Scientist: One phenylalanine in a loop of the target meets four side chains from a single binder helix. What protein is this?

Colleague: A gamma-glutamylcyclotransferase family protein from Burkholderiales, possibly just one domain, facing a 75-residue minibinder. All structures and binding effects here are computed, and would take experiments to confirm.

Scientist: Here is the target: MRARSSGIAAWPKASTSRRNDAARCAAHRDHDMRDLLFVYGTLKQGFFNHHVNRGERVPGEFITRQRFPLVLISPRYLPWLVNAPGEGEHVVGELYRVDDDMLRAMDELERVGEAGWYERVGISVRALDDDEPEPLACHVYLGSRWRAEAEGIRLGPLPEYTRSHAELFLRSGPLTLG

And the starting binder: MSDEEELFYILQVLHNVLYHAKELGLTEEEIEKTERVARMILAGKTMEDLEEYEEFIEELFERMAEHRKKHGGFQ

Predicted structure:
């Protein structure tokens, strides 16, 4: 099976080096070399929007040091991370190394600056299962509470968007998982 | 990612392709083919079984990426 196609170009692939060496170096450098993007929903590896995520994955899982409400909104149980720091849970997700061009492209995809769409802000995360986790500064896309409420909150706040939540997405669409 | 995880990922993308099929301009033949691949995954077929559909699946991924660029979306 592994000898099969690497030709599905949009599919995720792991970006690996020695454990966290690259991530630590990136986190301690100047602004341009510290562009890390935290993703929490369908841009994560194994979820349906990952194919538009062009960043290089930092190995492991990361958790936000602040709480945020991660909710699933109607009609398709899609994740929305609400810009209400201090509410909800510490959120588990993934970090990706990105450059300025990737951030500009992602800002366009997320419609930053348009009312009711995402804002990109700086937050702090830490490695989830490291004995000596250092905080890392990163970007994240947060959405408004009013948009989440207008779309209809179906579930949450959650600490993590998982496969079982993607199963809800599948059950809300044109094919049924039985 | 295991093969099972990869198949689940593909299934999600195909589901989203079918949801947006009109906006993506899929022909009836392409819709039927997309449904066939999705049903193969649901029936427990393997990555090897999907090999003949690889280029078609890649095209669908590209069409969904382009659709996302034009319309935005949820993270």
């Amino acid at each position: 099976m592994r000898a099969r196609s690497s030709g599905i170009a949009a599919w995720p692939k792991a970006s690996t080096s020695r454990r966290n060496d690259a991530a630590r170096c990136a986190a301690h450098r100047d602004h341009d070399m510290r562009d890390l993007l935290f993703v929490y929903g369908t841009l994560k590896q194994g979820f349906f929007n990952h194919h538009v995520n062009r960043g290089e994955r930092v190995p492991g899982e990361f958790i936000t040091r602040q709480r945020f409400p991660l909710v699933l909104i109607s009609p398709r149980y899609l994740p929305w991370l609400v810009n209400a720091p201090g509410e909800g849970e510490h959120v588990v997700g993934e970090l990706y190394r990105v450059d300025d061009d990737m951030l500009r492209a992602m800002d366009e995809l997320e419609r930053v600056g348009e009312a009711g769409w995402y804002e990109r802000v700086g937050i702090s995360v830490r490695a989830l299962d490291d004995d000596e986790p250092e905080p890392l500064a990163c970007h994240v896309y947060l959405g408004s509470r009013w948009r989440a409420e207008a779309e209809g909150i179906r579930l949450g706040p959650l600490p993590e968007y998982t496969r079982s939540h993607a199963e809800l997405f599948l059950r809300s669409g044109p094919l049924t998982l039985g | 990612m295991s093969d099972e995880e990869e198949l689940f990922y593909i299934l999600q993308v195909l589901h989203n392709v079918l949801y947006h099929a009109k906006e993506l301009g899929l022909t009836e033949e392409e819709i039927e083919k997309t449904e066939r691949v999705a049903r193969m995954i649901l029936a427990g077929k393997t990555m090897e079984d999907l090999e003949e559909y690889e280029e078609f699946i890649e095209e669908l991924f590209e069409r969904m990426a382009e659709h996302r660029k034009k319309h935005g979306g949820f993270q």

How do they meet?

Colleague: That phenylalanine is the target's Phe48, met by Tyr9, Gln12, Val13 and Asn16 of the binder's first helix. The same helix reaches the target's Leu170, while the third helix and tail lie near the target's Asn49 and Thr42.

Scientist: Does the candidate with E4F and Q75R improve binding?

Colleague: No, a large regression is predicted. In the first helix, Phe4 cannot keep glutamate's salt bridge to the target's Arg163. At the tail's tip, Gln75 fits among the target's Tyr40, Leu43, Tyr118 and Tyr141, whereas the longer arginine shifts to Trp80 and Trp117. Either mutation could be responsible.

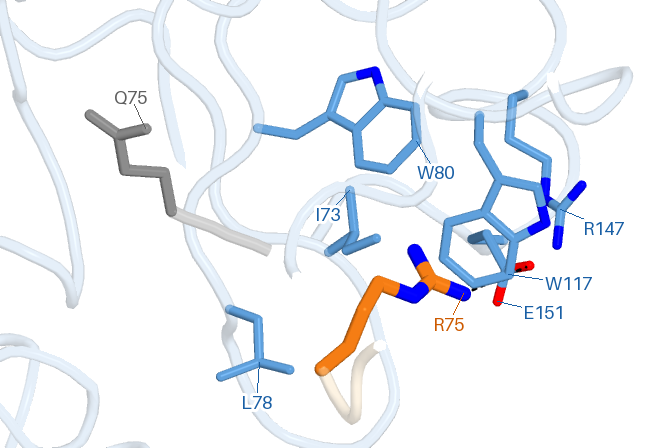
Q75R near the target's Trp80 and Trp117, with the old binder overlaid on the new pose, the old side chain gray, the new orange and target residues blue. These views use one predicted model apiece and draw its polar contacts as dashes; the description keeps to bonds found in a majority of the models.

Scientist: Predict the consequence of H15I and Y19E, both in the first helix.

Colleague: Probably weaker engagement. Ile15 touches the target's Leu170 and Leu175 but cannot make histidine's hydrogen bond to the Leu170 backbone. Glu19 keeps tyrosine's neighbors and adds a salt bridge to the target's Arg76, yet binder Asn16 loses its bond to that arginine. The new charge pair apparently doesn't cover the losses.

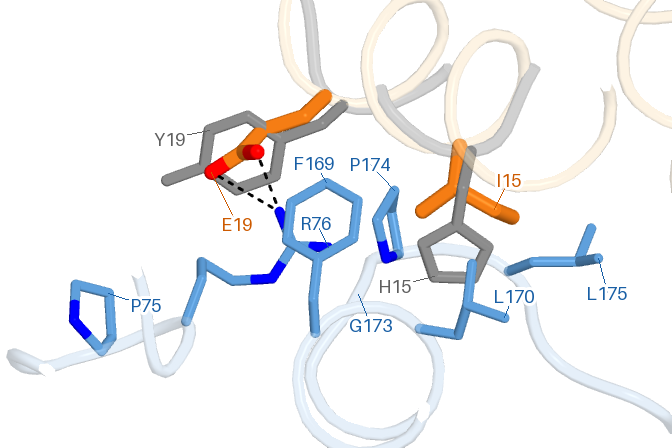
H15I and Y19E beside the target's Arg76, Leu170, Pro174 and Leu175.

Scientist: Which direction does binding move with E48H and E58D?

Colleague: Nowhere; the prediction stays about flat. Both sit in the third helix, where position 48 makes no lasting contact either way. The shorter Asp58 lets go of the target's Ile8, and the tail loses some backbone bonding, at little apparent cost. The starting design stays.

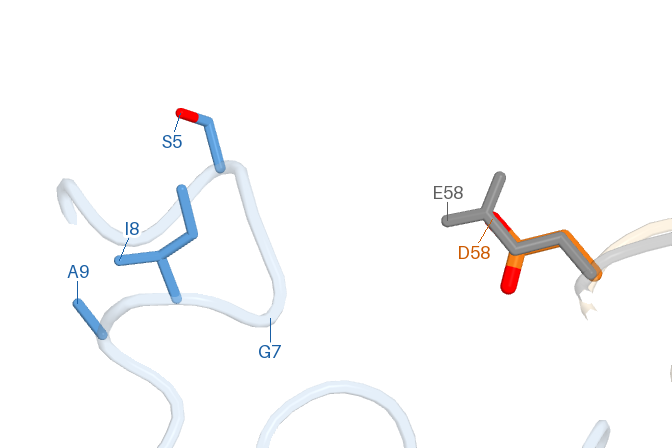
E58D near the target's Gly7, Ile8 and Ala9.

Scientist: What is the expected affinity change for Q12F and H20E?

Colleague: A large predicted decrease, with no reliable bound arrangement to inspect. Binder His20 only grazes the target's Arg76, but Gln12 hydrogen-bonds to the target backbone at Gly46 and Phe48. A phenyl ring cannot do that, making Q12F the likelier cause.

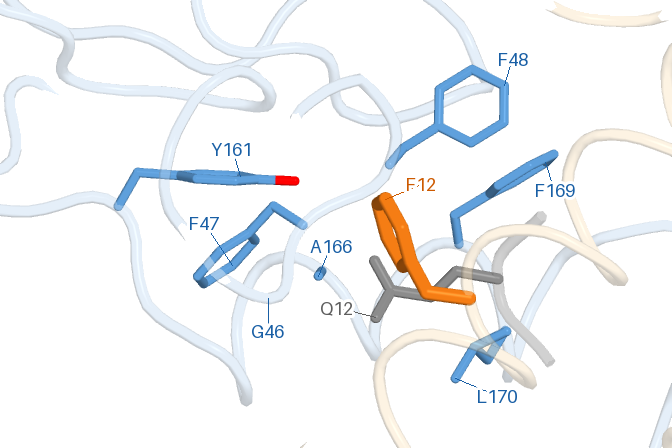
Q12F beside the target's Gly46, Phe47 and Phe48.

Scientist: Is Y9W with R39S an improvement over the best design so far?

Colleague: No, a predicted step backward. Tyr9 lies along the target's Gly46 to Phe48 and His50, bonding to the His51 backbone. The bulkier tryptophan bonds to the Phe47 backbone instead and leaves Phe48 and His50, suggesting a poorer fit. In the second helix, Ser39 gives up arginine's faint contact with the target's Leu175 and Thr176.

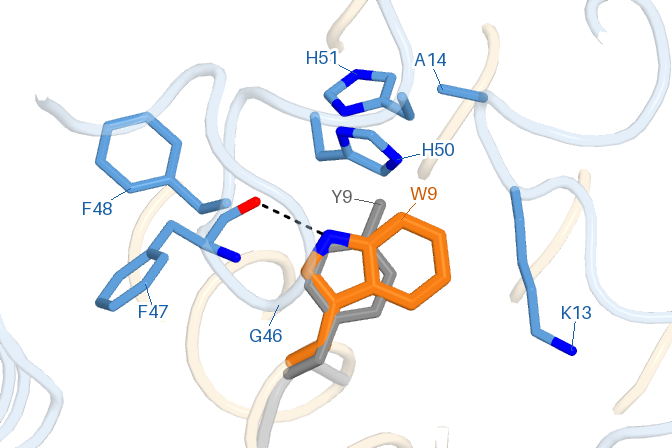
Y9W among the target's Phe47, Phe48, His50 and His51.

Scientist: Do E6R and F74Y improve binding?

Colleague: Yes, an improvement is predicted, and both carry forward. In the tail, Tyr74 keeps phenylalanine's place against the target's Ile73, Leu78 and Trp80, adding a hydrogen bond to Glu151 and a backbone bond to Thr42. Arg6, in the first helix, only brushes the target's Trp11 and Lys13, where glutamate had no stable contact. The added hydroxyl is a plausible explanation, though it isn't tested alone.

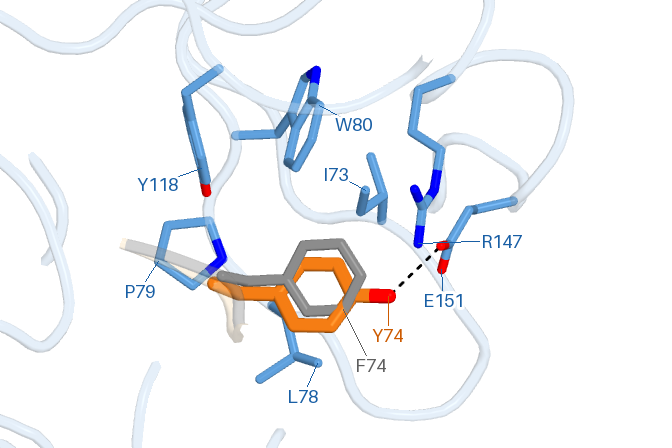
F74Y with the target's Ile73, Leu78, Trp80 and Glu151.

Scientist: What would L50V and G73Y do to engagement?

Colleague: Probably weaken it greatly. Val50, in the third helix, loses leucine's light touch on the target's Trp11. Tyr73, like glycine, only skims the target around Leu109 and Tyr118, and binder Gln12, Leu18 and Phe61 each lose a contact. The tail may need glycine's flexibility, but the contacts don't settle it.

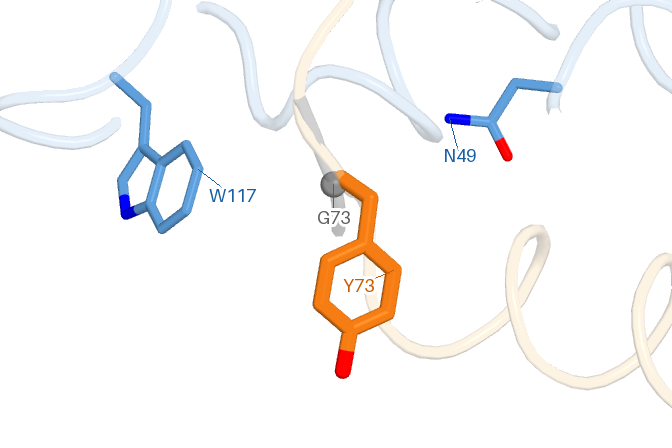
G73Y near the target's Asn49 and Trp117.

Scientist: Which way does binding go with F8L and E48T?

Colleague: Sharply downward, in the prediction. Binder Phe8 spans Arg163, Ala166, Glu167 and Leu170 on a target helix, while the smaller leucine reaches only Arg163. Binder Glu4 also loses its salt bridge there. Position 48 remains out of contact, so suspicion falls on the missing ring.

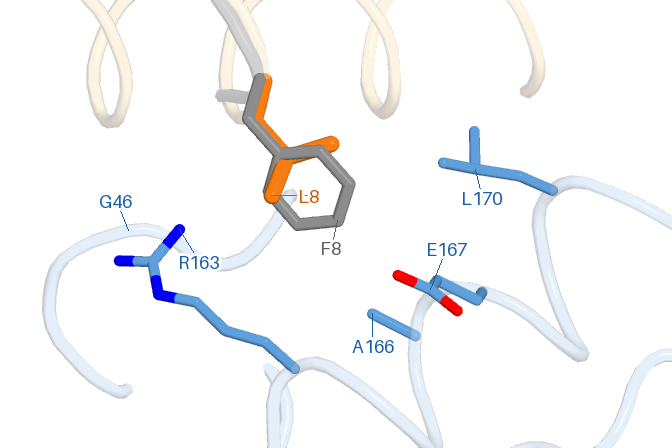
F8L facing the target's Arg163, Ala166, Glu167 and Leu170.

Scientist: What affinity change is expected for E48K and F61Y?

Colleague: A predicted decrease. Lys48 makes no lasting contact either. Phe61, in the third helix, rests against the target's His51, but tyrosine hardly reaches it. Binder Tyr9 gains a hydrogen bond to His51 while leaving the target's His50. Perhaps the extra hydroxyl unsettles this shared corner.

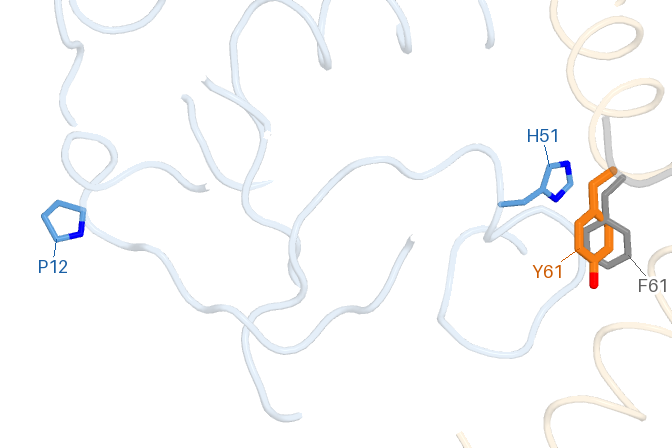
F61Y near the target's Pro12 and His51.

Scientist: Does Y9K with R68I beat the best design so far?

Colleague: No, it's predicted to be on par, so neither is kept. Lys9 gives up most of tyrosine's contacts but hydrogen-bonds to the target's His50. Ile68, in the third helix, retains the target's Leu109 while losing arginine's salt bridge to Glu110. The contacts don't explain why so much loss costs so little.

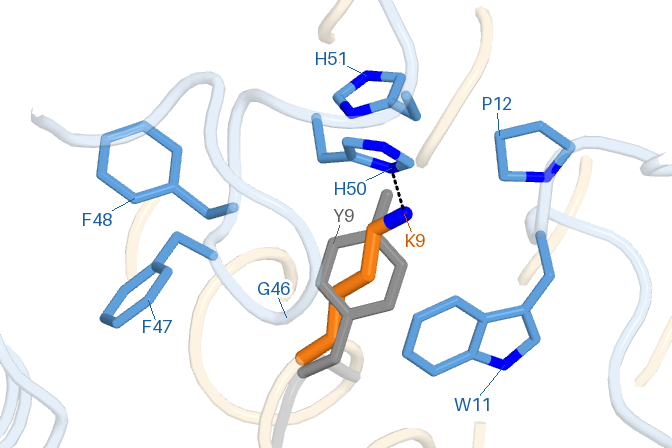
Y9K beside the target's Gly46, Phe48 and His50.

Scientist: Is the candidate with Y9L and Q75K an improvement?

Colleague: No, a large predicted regression. Leu9 touches only the target's Phe47 and, unlike tyrosine or lysine, has no polar group to offer the nearby histidines. Lys75 turns glutamine's hydrogen bond with the target's Glu110 into a salt bridge, but loses Leu43 and the backbone bond to Tyr118. Either change could account for the drop.

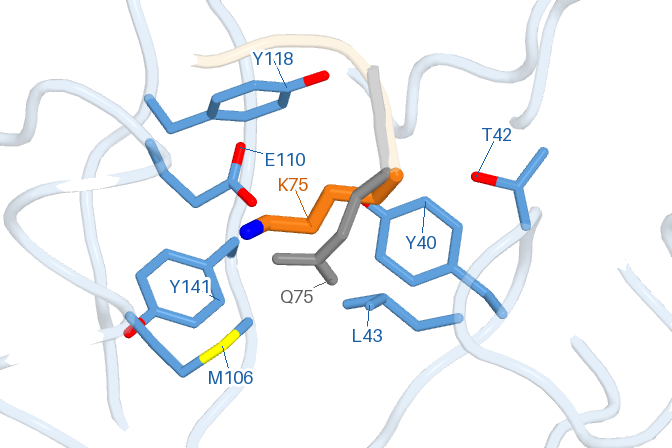
Q75K among the target's Tyr40, Thr42, Glu110 and Tyr118.

Scientist: Predict the consequence of H15N and E58D.

Colleague: Probably stronger engagement, and both join the best design so far. His15 by now only leans on the target's Phe169, Leu170, Gly173 and Pro174. Asparagine's compact amide covers less but hydrogen-bonds to both Arg76 and the Leu170 backbone. Asp58 trades a faint touch on the target's Trp11 for contact with Ser6. Since E58D was part of a neutral pair earlier, Asn15 seems the likelier contributor.

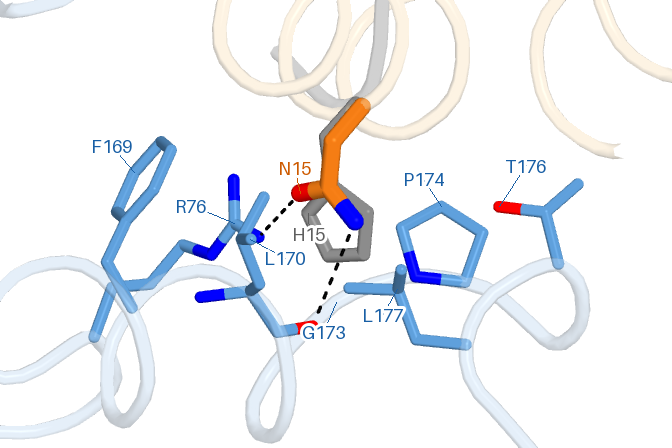
H15N with the target's Arg76, Phe169 and Leu170.

Scientist: Where does binding move with Q12N and Y74S?

Colleague: Far downward, by prediction, and no dependable pose emerges. Asn12 is a carbon shorter than glutamine and may fall short of the target backbone at Gly46 and Phe48. Ser74 lacks the ring that lies against the target's Ile73, Leu78 and Trp80. Their effects can't be separated.

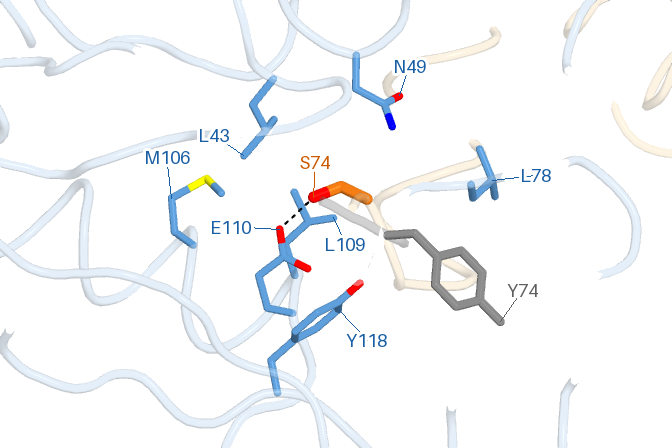
Y74S with the target's Leu43, Asn49 and Leu78.

Scientist: What is the expected affinity change for L50A and E62W, in the third helix?

Colleague: A large predicted decrease. Leu50 now sits against the target's Trp11, and alanine loses that contact, as does binder Glu54. Trp62 reaches the target's Arg4, where glutamate had no partner, but apparently cannot compensate. As with valine, shrinking position 50 may leave Trp11 poorly supported.

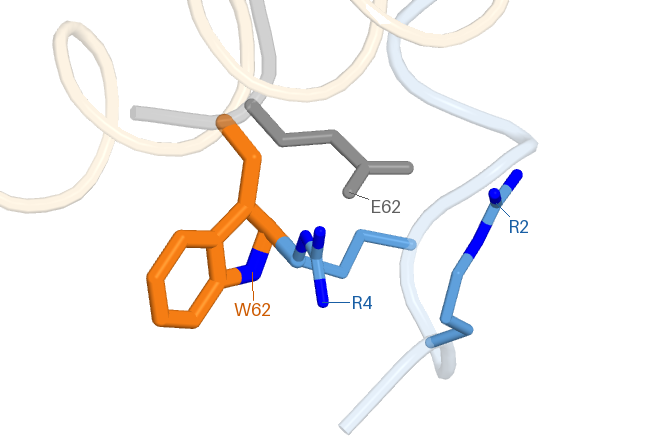
E62W near the target's Arg2 and Arg4.

Scientist: Do N15L and D58Q improve on the best design so far?

Colleague: No, they're a large predicted step backward. Leu15 touches the target's Leu170 and Leu175, as isoleucine did, and forfeits asparagine's hydrogen bonds. Gln58 moves from the target's Ser6 to Lys13, bonding to its backbone. Both aliphatic replacements at 15 accompany setbacks, suggesting that this spot prefers a polar group.

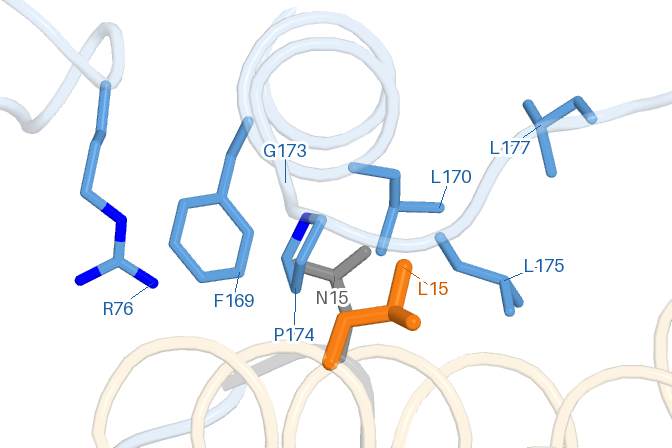
N15L near the target's Arg76, Leu170 and Leu175.

Scientist: Does F8L with E35K improve binding?

Colleague: No, a large regression is predicted. Leu8 again holds only Arg163 of the target helix, and a new salt bridge from binder Glu5 to that arginine doesn't rescue it. Position 35, in the second helix, just grazes the target's Leu175 with either charge.

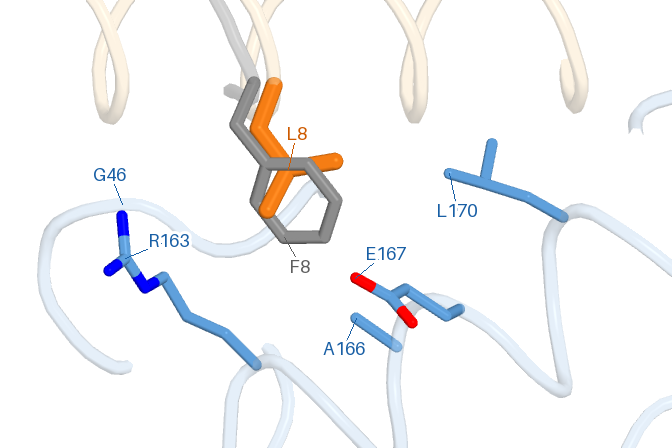
F8L opposite the target's Arg163, Ala166 and Leu170.

Scientist: What consequence do you predict for I10L and E54I?

Colleague: Probably weaker engagement. In the first helix, Leu10 contacts the target's Trp11 just as isoleucine does. In the third, Glu54 both touches and hydrogen-bonds to that tryptophan, whereas Ile54 only brushes the target's Arg4 and Ile8. Losing that polar partner may be the cost.

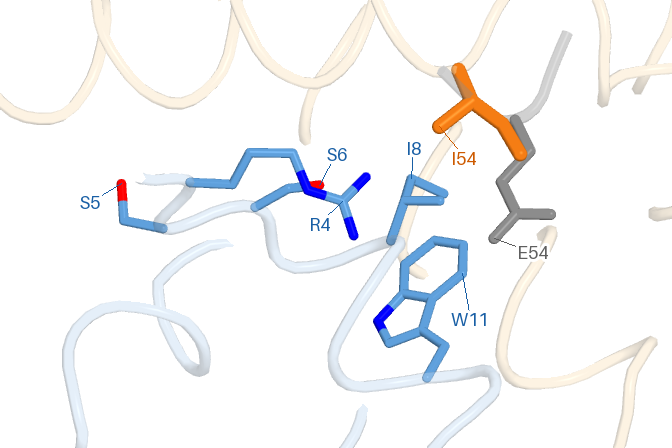
E54I near the target's Arg4, Ile8 and Trp11.

Scientist: Which direction does binding move with R6E and F8L?

Colleague: Steeply downward, in the prediction. Glu6 swaps arginine's glancing contacts around the target's Ala9 for a hydrogen bond to the Arg4 backbone. Leu8 now scarcely reaches even the target's Arg163. F8L accompanies a large drop with three different partners, which strongly implicates it, though it never appears alone.

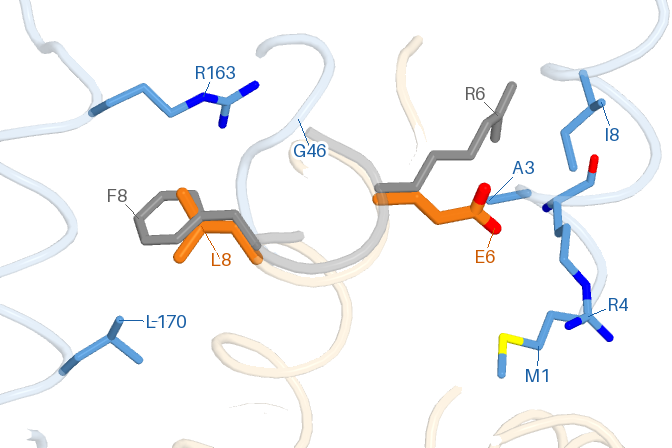
R6E and F8L with the target's Arg4, Arg163 and Leu170.

Scientist: Which design comes out best overall?

Colleague: The one carrying E6R, H15N, E58D and F74Y, predicted to bind better than the start, with a confidently modelled interface: MSDEERLFYILQVLNNVLYHAKELGLTEEEIEKTERVARMILAGKTMEDLEEYEEFIDELFERMAEHRKKHGGYQ

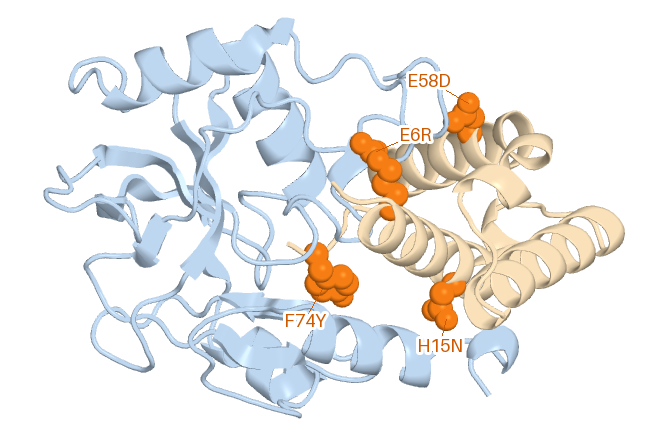
The final complex, with the target pale blue, the binder pale orange and side chains that differ from the start as orange spheres.

Scientist: So what does this target want from a binder?

Colleague: With mutations always paired, individual roles are inferred. In the first helix, the predictions favor phenylalanine at 8 to cover the target's Arg163 to Leu170, glutamine at 12 to reach its loop backbone, and asparagine at 15 to bridge Arg76 and Leu170. Tyrosine suits 9, though lysine seems tolerated.

In the third helix, they favor Leu50 and Glu54 around the target's Trp11, and Phe61 against its His51. In the tail, they favor glycine at 73, tyrosine at 74 against the target's Leu78 and Trp80, and glutamine at 75 by its Thr42.

They disfavor shrinking 8, 50 or 74, replacing Gln12, putting aliphatic side chains at 15 or 54, and placing a long positive side chain at 75. New salt bridges appear to be poor compensation for lost fit and backbone hydrogen bonds.